The target was an acetyltransferase from Actinomycetota.

Target sequence: MELILRPPTAADEAGCRALPEQLLADGSWEELPSTVAREAAGIDLAPGRVPADFLLAEVDGQVVGRVSIRQALNDFLRTIGGHIGYAVGPDFRRHGCATEILRQSVTRLNALGVDRVLVTCDDDNIASARTIERCGGVLENIWQPSTDPGNEPVKPKRRYWIG

Starting minibinder: SEEEKEKALKLFDEALERLKEIFEEMSKNPLLVDQSDVDYIVLEFNKEFKELRKILKKFGLDEVIKEGKEIVREKYRLMYEFFSFN

A model of the two together, with the target as the first chain:
Amino acid sequence: MELILRPPTAADEAGCRALPEQLLADGSWEELPSTVAREAAGIDLAPGRVPADFLLAEVDGQVVGRVSIRQALNDFLRTIGGHIGYAVGPDFRRHGCATEILRQSVTRLNALGVDRVLVTCDDDNIASARTIERCGGVLENIWQPSTDPGNEPVKPKRRYWIG
Amino acid sequence: SEEEKEKALKLFDEALERLKEIFEEMSKNPLLVDQSDVDYIVLEFNKEFKELRKILKKFGLDEVIKEGKEIVREKYRLMYEFFSFN
């Protein structure tokens, strides 16, 4: 499989229609490349975020997914967010796209001097757990959310290290 | 006291407005949102509202708490359902 990770362009709007509709944003595609560049530089970050590279995943000219790659972690990301957040469009799942996105993302981080890569998933997300394990992830622990009955729920998280 | 009650209501409303603003900002570029963004917001909301809920409950304002939770759940449900990733 020849999967390519690349920054988005304004021309990608049509190709991203293969992704779930909730990932599409009308009227922001022209500005998306500059937004991505600002976030990679750590400018105008939303709360809880760190500088991150945002890339589309493409196979044979078709966008099949996306990934955010973070070189450094804040306390929240070190706990349950991790270095890599990826997604594959529903029509492209179970074709090895997630595994290849993760492999290339780890390679990119290793080239930047990040030798141990934290990747997480919901404890009940069997597919993601298998993907991470195929990429050499070793389970450190399963993080448990607070059981305070007044809280909005968050799922337990499997925390894996690759490297 | 009435003063403590009014302060708690004000802080609760301010926190809800800030949460709505965060969801509005994320909605501008949903492609850039991932599960960790949603988890971050839920965890921060849980921490921020914990003490406020205790105070509001003490003053019999359970309906205010319920209404706030419904707003939060609607926003989280939309984001959580759409950004659950493999």
């Amino acid at each position: 499989m020849e999967l390519i990770l690349r920054p988005p362009t304004a021309a990608d709007e049509a190709g991203c229609r293969a992704l779930p509709e909730q990932l599409l944003a009308d009227g922001s595609w022209e500005e998306l490349p500059s937004t991505v560049a600002r976030e990679a530089a750590g400018i105008d970050l939303a709360p809880g975020r760190v500088p991150a590279d945002f890339l589309l995943a493409e196979v044979d000219g078709q966008v099949v997914g996306r990934v955010s790659i973070r070189q450094a972690l804040n306390d929240f990301l070190r706990t349950i967010g991790g270095h890599i957040g990826y997604a594959v469009g529903p029509d492209f799942r179970r074709h090895g796209c997630a595994t290849e996105i993760l492999r290339q993302s780890v390679t990119r981080l290793n080239a930047l001097g990040v030798d141990r890569v934290l990747v997480t998933c919901d404890d009940d997300n069997i597919a993601s757990a298998r993907t991470i394990e195929r990429c050499g992830g070793v389970l450190e622990n399963i993080w448990q959310p607070s059981t305070d009955p007044g809280n909005e729920p968050v799922k337990p998280k499997r925390r894996y290290w690759i490297g | 006291s009435e003063e403590e009650k009014e302060k708690a209501l004000k802080l609760f409303d301010e926190a809800l407005e800030r949460l709505k603003e965060i969801f509005e900002e994320m909605s501008k570029n949903p492609l850039l949102v991932d599960q960790s963004d949603v988890d971050y917001i839920v965890l921060e909301f849980n921490k921020e509202f914990k003490e406020l809920r205790k105070i509001l409950k003490k003053f019999g304002l359970d309906e205010v708490i319920k209404e706030g939770k419904e707003i939060v759940r609607e926003k989280y449900r939309l984001m959580y359902e759409f950004f659950s990733f493999n």

Every structure and outcome here came from structure prediction, and binding was never measured.

Candidate 1 changed the binder's Pro30 to Ile, Leu31 to Ile and Arg73 to Gly. In the loop after helix 1, Pro30 had touched the target's Gln22, Leu23 and Ala25, and Leu31 its Trp29, Phe54 and Arg66. Arg73, in helix 3, had paired with target Glu152. The candidate came out behind in the prediction. Ile30 kept only Leu23, Ile31 lost a backbone hydrogen bond to that residue, and glycine removed the salt bridge, so any of the three could have contributed.

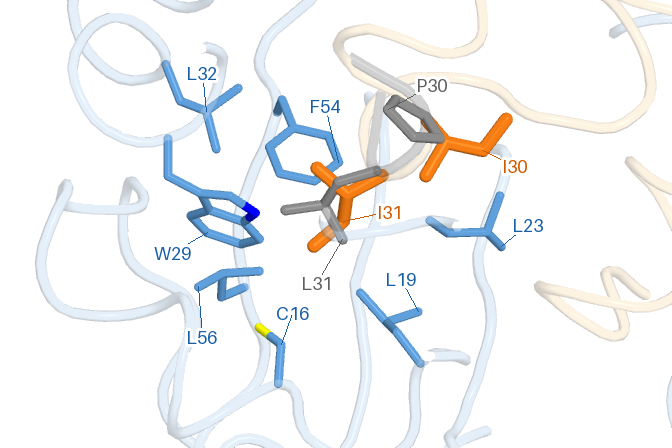
Binder Leu31 to Ile and Pro30 to Ile near target Leu23, Trp29 and Phe54, with old side chains gray, new ones orange and target residues blue. Throughout, dashed lines are the polar contacts of just the one model drawn; the text goes by what most predictions agree on, which may be fewer bonds.

Candidate 2 combined Tyr40 to Thr and Val42 to Trp in helix 2 with Val72 to Tyr in helix 3. Tyr40 had covered the target's Pro47, Gly48 and Phe76, Val42 had met its Glu152 and Val154, and Val72 had grazed Glu152. Computed binding went down. Thr40 reached only Phe76, and Trp42 turned to Gly150, perhaps being too bulky for the valine's place.

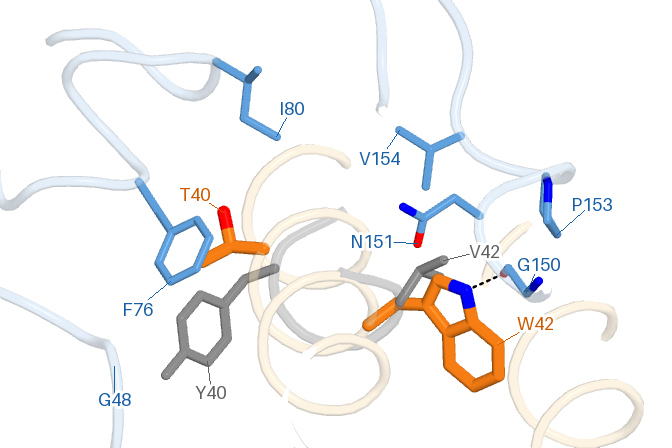
Binder Val42 to Trp and Tyr40 to Thr, with target Phe76, Gly150 and Val154.

Candidate 3 tried Leu31 to Ile, Tyr40 to Lys and Phe82 to Ile. The first two had the contacts described above, and Phe82, in helix 3, had rested on target Gln22. It ranked about level with the parent sequence. Ile31 found the target's Pro8, Leu32 and Leu56, while Lys40 kept Phe76 and hydrogen-bonded to the Gly48 backbone, possibly offsetting the lost contacts.

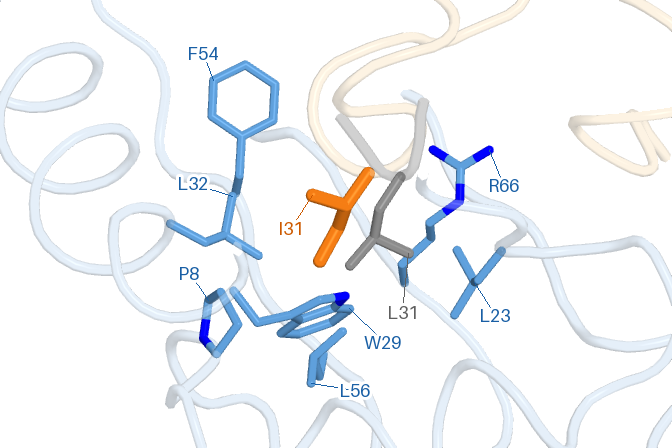
Binder Leu31 to Ile among target Pro8, Leu32, Leu56 and Arg66.

In candidate 4, Pro30 to Asp came with two helix 2 mutations, Leu43 to Phe and Phe45 to Leu. Pro30 had lain against target Leu23 and its neighbors, Leu43 against Phe76, Trp143 and Val154, and Phe45 against Glu152. The modelled interaction got weaker. Asp30 hydrogen-bonded to the backbone of target Ala25 and Asp26, and the other two kept their partners. Losing proline's rigidity may have mattered, as may the lost bond from binder Leu32 to target Arg49.

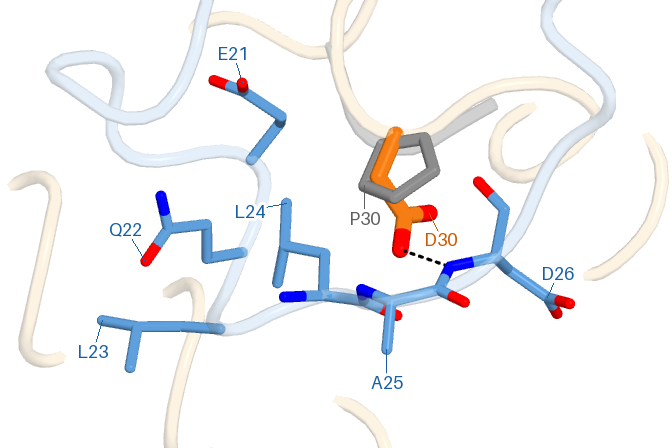
Binder Pro30 to Asp beside target Leu24, Ala25 and Asp26.

Candidate 5 carried Leu31 to Phe, Lys69 to Glu and Asn86 to Gln. Leu31 had packed against target Trp29 and Phe54, Lys69 in helix 3 had skimmed Pro149, Gly150 and Glu152, and the terminal Asn86 had made a backbone hydrogen bond to Ser128. Computed binding hardly moved. Phe31 kept Phe54 and added Pro8, Leu32 and Leu56, suggesting that this hydrophobic patch of the target had room for a ring.

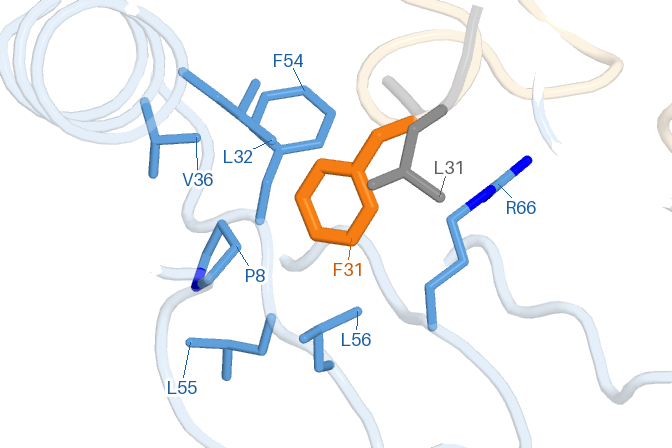
Binder Leu31 to Phe with target Pro8, Phe54 and Leu56.

Candidate 6 changed Ser36 to Glu and Asn46 to Tyr in helix 2, plus Asn86 to Trp. Ser36 had touched the target's Arg70 and Phe76, Asn46 its Asn151 and Glu152, and Asn86 its Ser128. This set ranked worse. Glu36 formed a salt bridge with Arg70, but the binder shifted and its Pro30 came away from the target. The larger side chains may not have fitted the original placement.

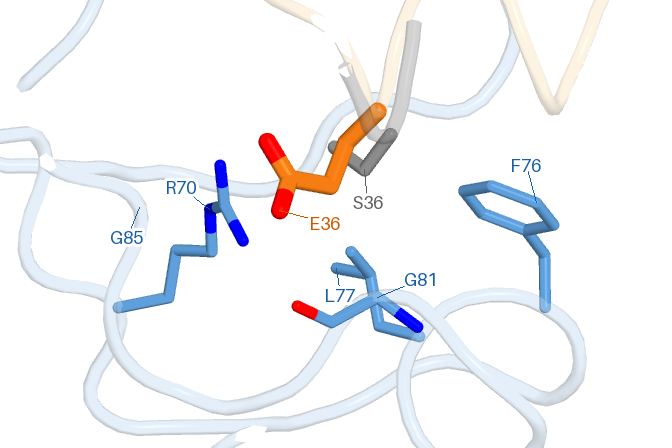
Binder Ser36 to Glu near target Arg70, Phe76 and Gly81.

Candidate 7 combined Asp39 to Ser, Leu43 to Phe and Phe83 to Tyr. Asp39, in helix 2, had paired with target Lys157 and touched Phe76 and Ile80, close to the like-charged Asp122. Leu43 had met Phe76, Trp143 and Val154, while Phe83 in helix 3 had no stable partner. The mutations were predicted to destabilize the complex. Tyr83 reached target Ala87, but Ser39 gave up the salt bridge and Phe43 lost Val154, both plausible costs.

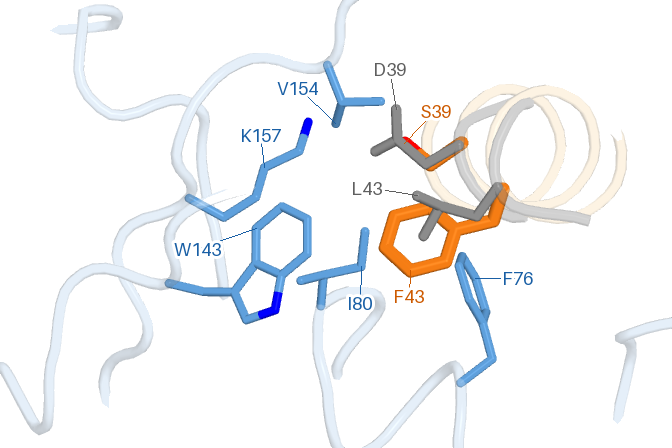
Binder Leu43 to Phe and Asp39 to Ser, with target Phe76, Trp143 and Lys157.

Candidate 8 made one mutation per helix: Ser27 to Lys, Arg53 to Tyr and Glu70 to Lys. Only Arg53 had held the target, hydrogen-bonding to Gly150 and Asn151. The candidate came out ahead in the prediction and became the parent sequence. None of the new residues made a lasting contact, so the cause was unclear. Elsewhere, binder Tyr76 and Tyr80 gained target Pro153, and binder Phe85 gained Leu19.

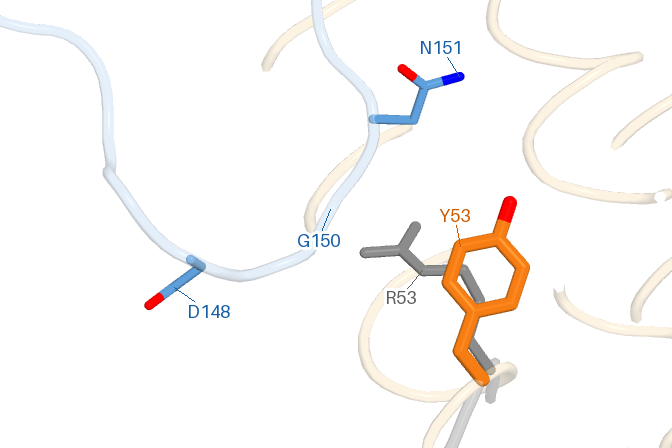
Binder Arg53 to Tyr near target Asp148, Gly150 and Asn151.

Candidate 9 altered the binder's C-terminal end with Arg77 to Asp, Phe82 to Arg and Phe85 to Ser. Arg77 had no regular partner, Phe82 had touched target Gln22, and Phe85 in the tail had spread over Leu19, Pro20, Leu23, Arg66 and Ala87 through Pro90. The ranking stayed about the same. Ser85 lost that packing, but Arg82 met target Glu21 and Leu24 and binder Leu31 gained contacts, which may have compensated.

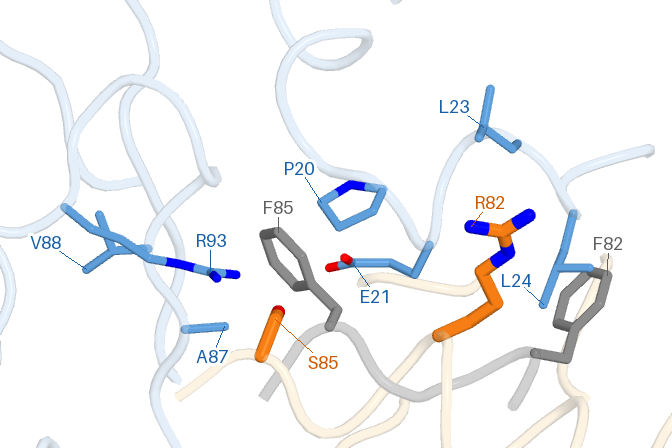
Binder Phe85 to Ser and Phe82 to Arg, with target Glu21, Leu24 and Ala87.

Candidate 10 tried Leu32 to Ala, Tyr40 to Asn and Phe83 to Trp. The binder's loop residue Leu32 had packed against the target's Leu32 and Phe54, with a backbone bond to Arg49. Tyr40 had covered Pro47, Gly48 and Phe76, and Phe83 had brushed Leu23. Computed binding fell sharply. Ala32 kept only Phe54, Asn40 only Phe76, and the binder moved, probably because two hydrophobic supports shrank at once.

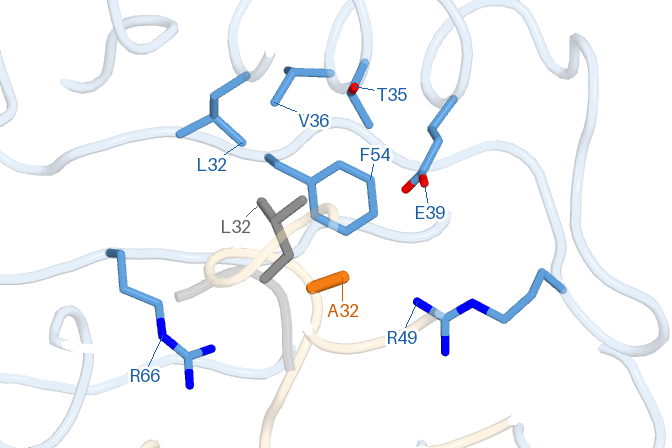
Binder Leu32 to Ala near target Leu32, Arg49 and Phe54.

Candidate 11 changed Asp34 to Pro, Asp37 to Phe and Leu43 to Ala. Around the start of helix 2, the aspartates had formed salt bridges with target Arg70 and Arg49 respectively, while Leu43 had touched Trp143 and Val154. It ranked worse. Pro34 and Phe37 both settled on target Phe76 as the binder shifted, and Ala43 kept only Trp143. Nonpolar contact seemed a poor substitute for the charge pairs.

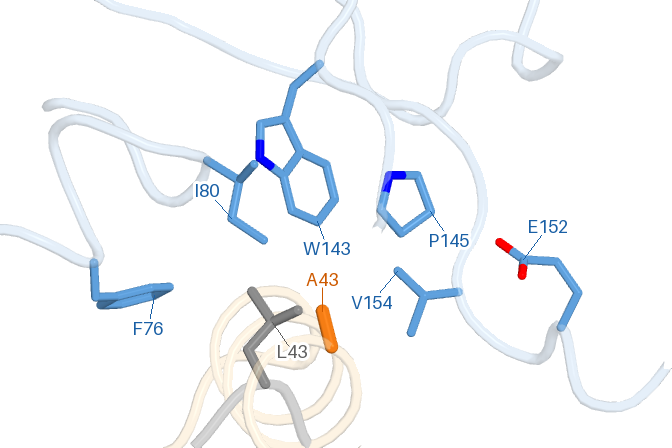
Binder Leu43 to Ala near target Trp143 and Val154.

Candidate 12 carried Leu31 to Phe, Leu32 to Met and Asn46 to Pro. The leucines had shared target Phe54, and Asn46 had touched Asn151. The modelled interaction weakened. Both loop residues reached more of the target, but Pro46 had no partner and binder Asp39 lost Phe76 and Ile80. Since Phe31 had appeared earlier without a net penalty, proline disturbing helix 2 was a reasonable suspect.

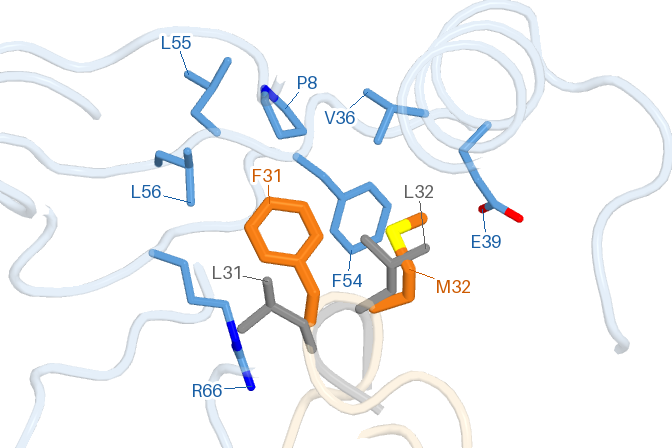
Binder Leu31 to Phe and Leu32 to Met, with target Val36, Phe54 and Leu56.

Candidate 13 combined Asn29 to Met, Ser36 to Ala and Tyr76 to Val. Asn29, in the loop, had only grazed the target's Ser28 and Leu32. Ser36 had touched its Arg70 and Phe76, and Tyr76 in helix 3 its Asn151 and Pro153. Computed binding went up, making this the new parent sequence. Met29 lay along the target helix at Glu31, Leu32 and Thr35, Ala36 kept Phe76, and Val76 met Glu152. Extra nonpolar packing and alanine's preference for helices may both have helped.

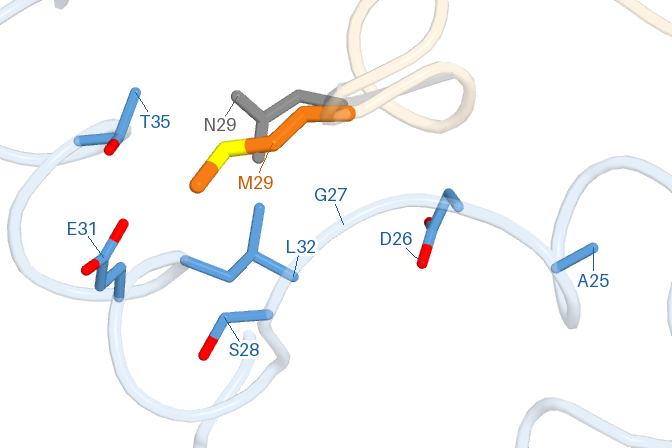
Binder Asn29 to Met beside target Glu31, Leu32 and Thr35.

Candidate 14 made Lys7 to Glu and Ile22 to Val in helix 1, along with Val72 to Ile. Of these, only Val72 had a partner, target Glu152. The prediction was essentially unchanged. Ile72 kept that contact and the other two still made none, consistent with the neutral result.

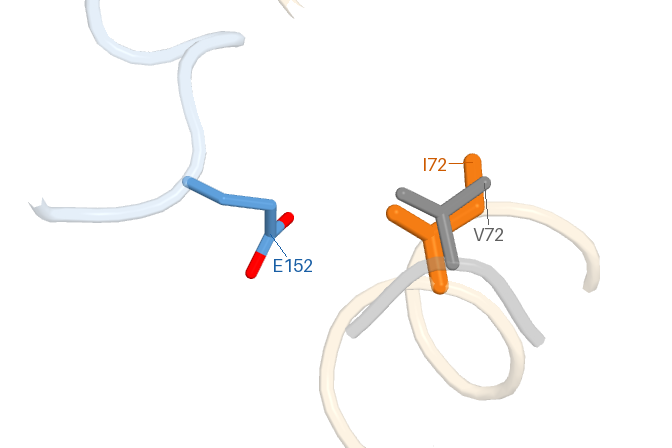
Binder Val72 to Ile next to target Glu152.

Candidate 15 tried Ile41 to Thr, Val42 to Ala and Phe85 to Ser. Ile41 in helix 2 had not engaged the target, Val42 had touched its Glu152 and Val154, and Phe85 its Pro20, Leu23 and Ala87 through Pro90. This one fell behind in the prediction. Ala42 scarcely reached Val154, and Ser85 made only a backbone bond to Arg93. Ser85 had been tolerated in a different background, so the smaller residue at 42 may have mattered.

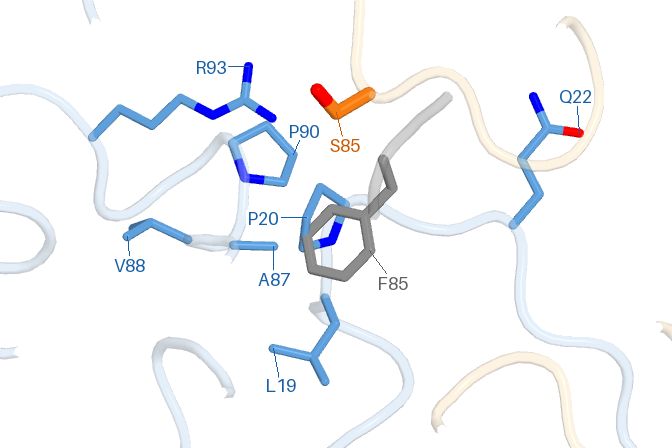
Binder Phe85 to Ser near target Pro20, Ala87 and Arg93.

Candidate 16 changed Lys28 to Tyr, Met29 to Leu and Phe83 to Gln. Lys28, at the end of helix 1, had brushed target Ser28, Met29 had touched Glu31, Leu32 and Thr35, and Phe83 had no stable contact. It ranked far worse. Leu29 kept only Thr35, perhaps lacking methionine's reach, and binder Val72 and Val76 both lost target Glu152.

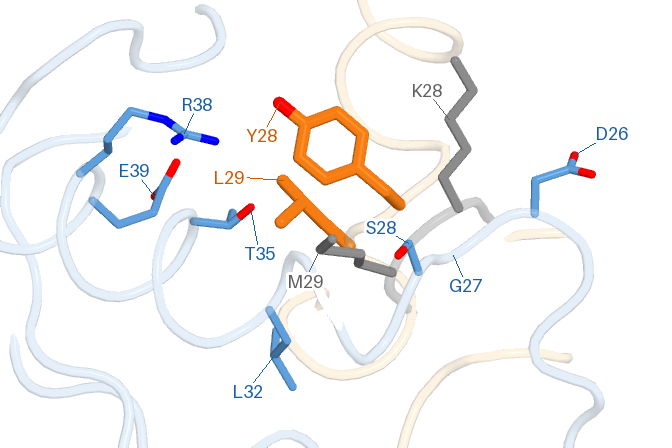
Binder Met29 to Leu and Lys28 to Tyr, with target Ser28, Leu32 and Thr35.

Candidate 17 carried Leu32 to Ile, Asp39 to Arg and Asn46 to Gln. Leu32 had met the target's Leu32, Thr35, Phe54 and Arg49, Asp39 had paired with its Lys157, and Asn46 had bonded to its Glu152 backbone. The set was predicted to destabilize the complex greatly. Arg39 paired with target Asp122 but sat near the positive Lys157, while Ile32 and Gln46 lost their hydrogen bonds. Charge repulsion and poorer fit probably added up.

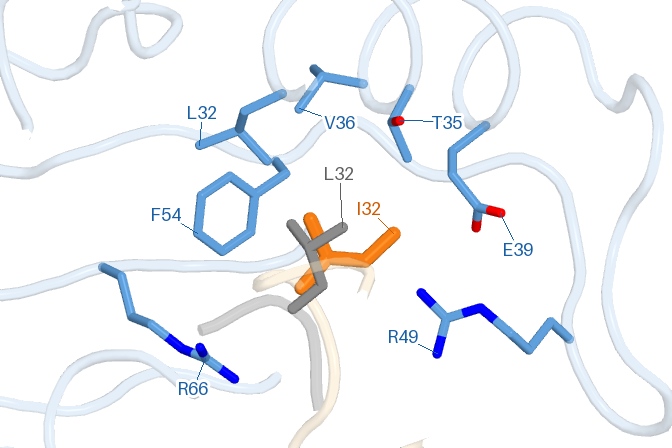
Binder Leu32 to Ile near target Glu39, Arg49 and Phe54.

Candidate 18 combined Val42 to Arg, Phe83 to Asn and Phe85 to Val. Val42 had touched target Glu152 and Val154, Phe83 nothing consistently, and Phe85 the patch around Pro20 and Ala87. The modelled interaction got much weaker. Arg42 bonded to the Pro153 backbone but lost Glu152, and Val85 packed only against Ala87. Every candidate replacing Phe83 also ranked worse, which its sparse target contacts did not explain.

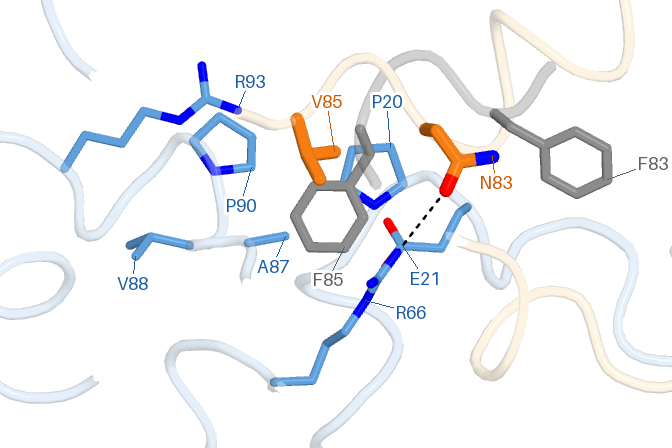
Binder Phe85 to Val and Phe83 to Asn, with target Arg66, Ala87 and Arg93.

The best design was candidate 13, which ranked far better than the start and had a confidently predicted interface. It carried Ser27 to Lys, Arg53 to Tyr and Glu70 to Lys from candidate 8, plus Asn29 to Met, Ser36 to Ala and Tyr76 to Val.

Final sequence: SEEEKEKALKLFDEALERLKEIFEEMKKMPLLVDQADVDYIVLEFNKEFKELYKILKKFGLDEVIKEGKKIVREKVRLMYEFFSFN

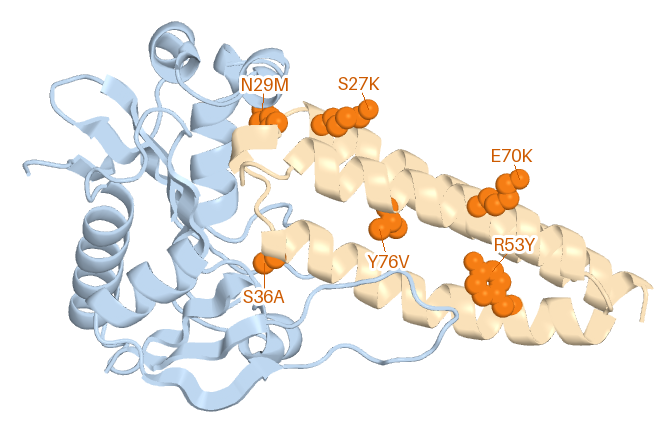
The final complex, with the target pale blue, the binder pale orange and side chains that differ from the start as orange spheres.

Since mutations always came in threes, individual preferences remained inferences. The predictions favored a hydrophobic binder loop of Met29, Pro30, Leu31 and Leu32 against the target's Leu23, Trp29, Leu32 and Phe54, with the most latitude at 31. They favored acidic residues at binder positions 34, 37 and 39, facing target Arg70, Arg49 and Lys157, and Arg73 opposite target Glu152.

Along helix 2, the preferred pattern was a small Ala36 and a long side chain such as Tyr40 against target Phe76, mid-sized aliphatic Val42 and Leu43 against Val154, and Asn46 at the Glu152 backbone. Phe85 supplied broad packing at the tail, though it was not always needed. The changes to avoid were shrinking or enlarging 42 and 43, removing the salt bridges, and replacing Leu32, Asn46 or Phe83, even when the substitute offered new contacts.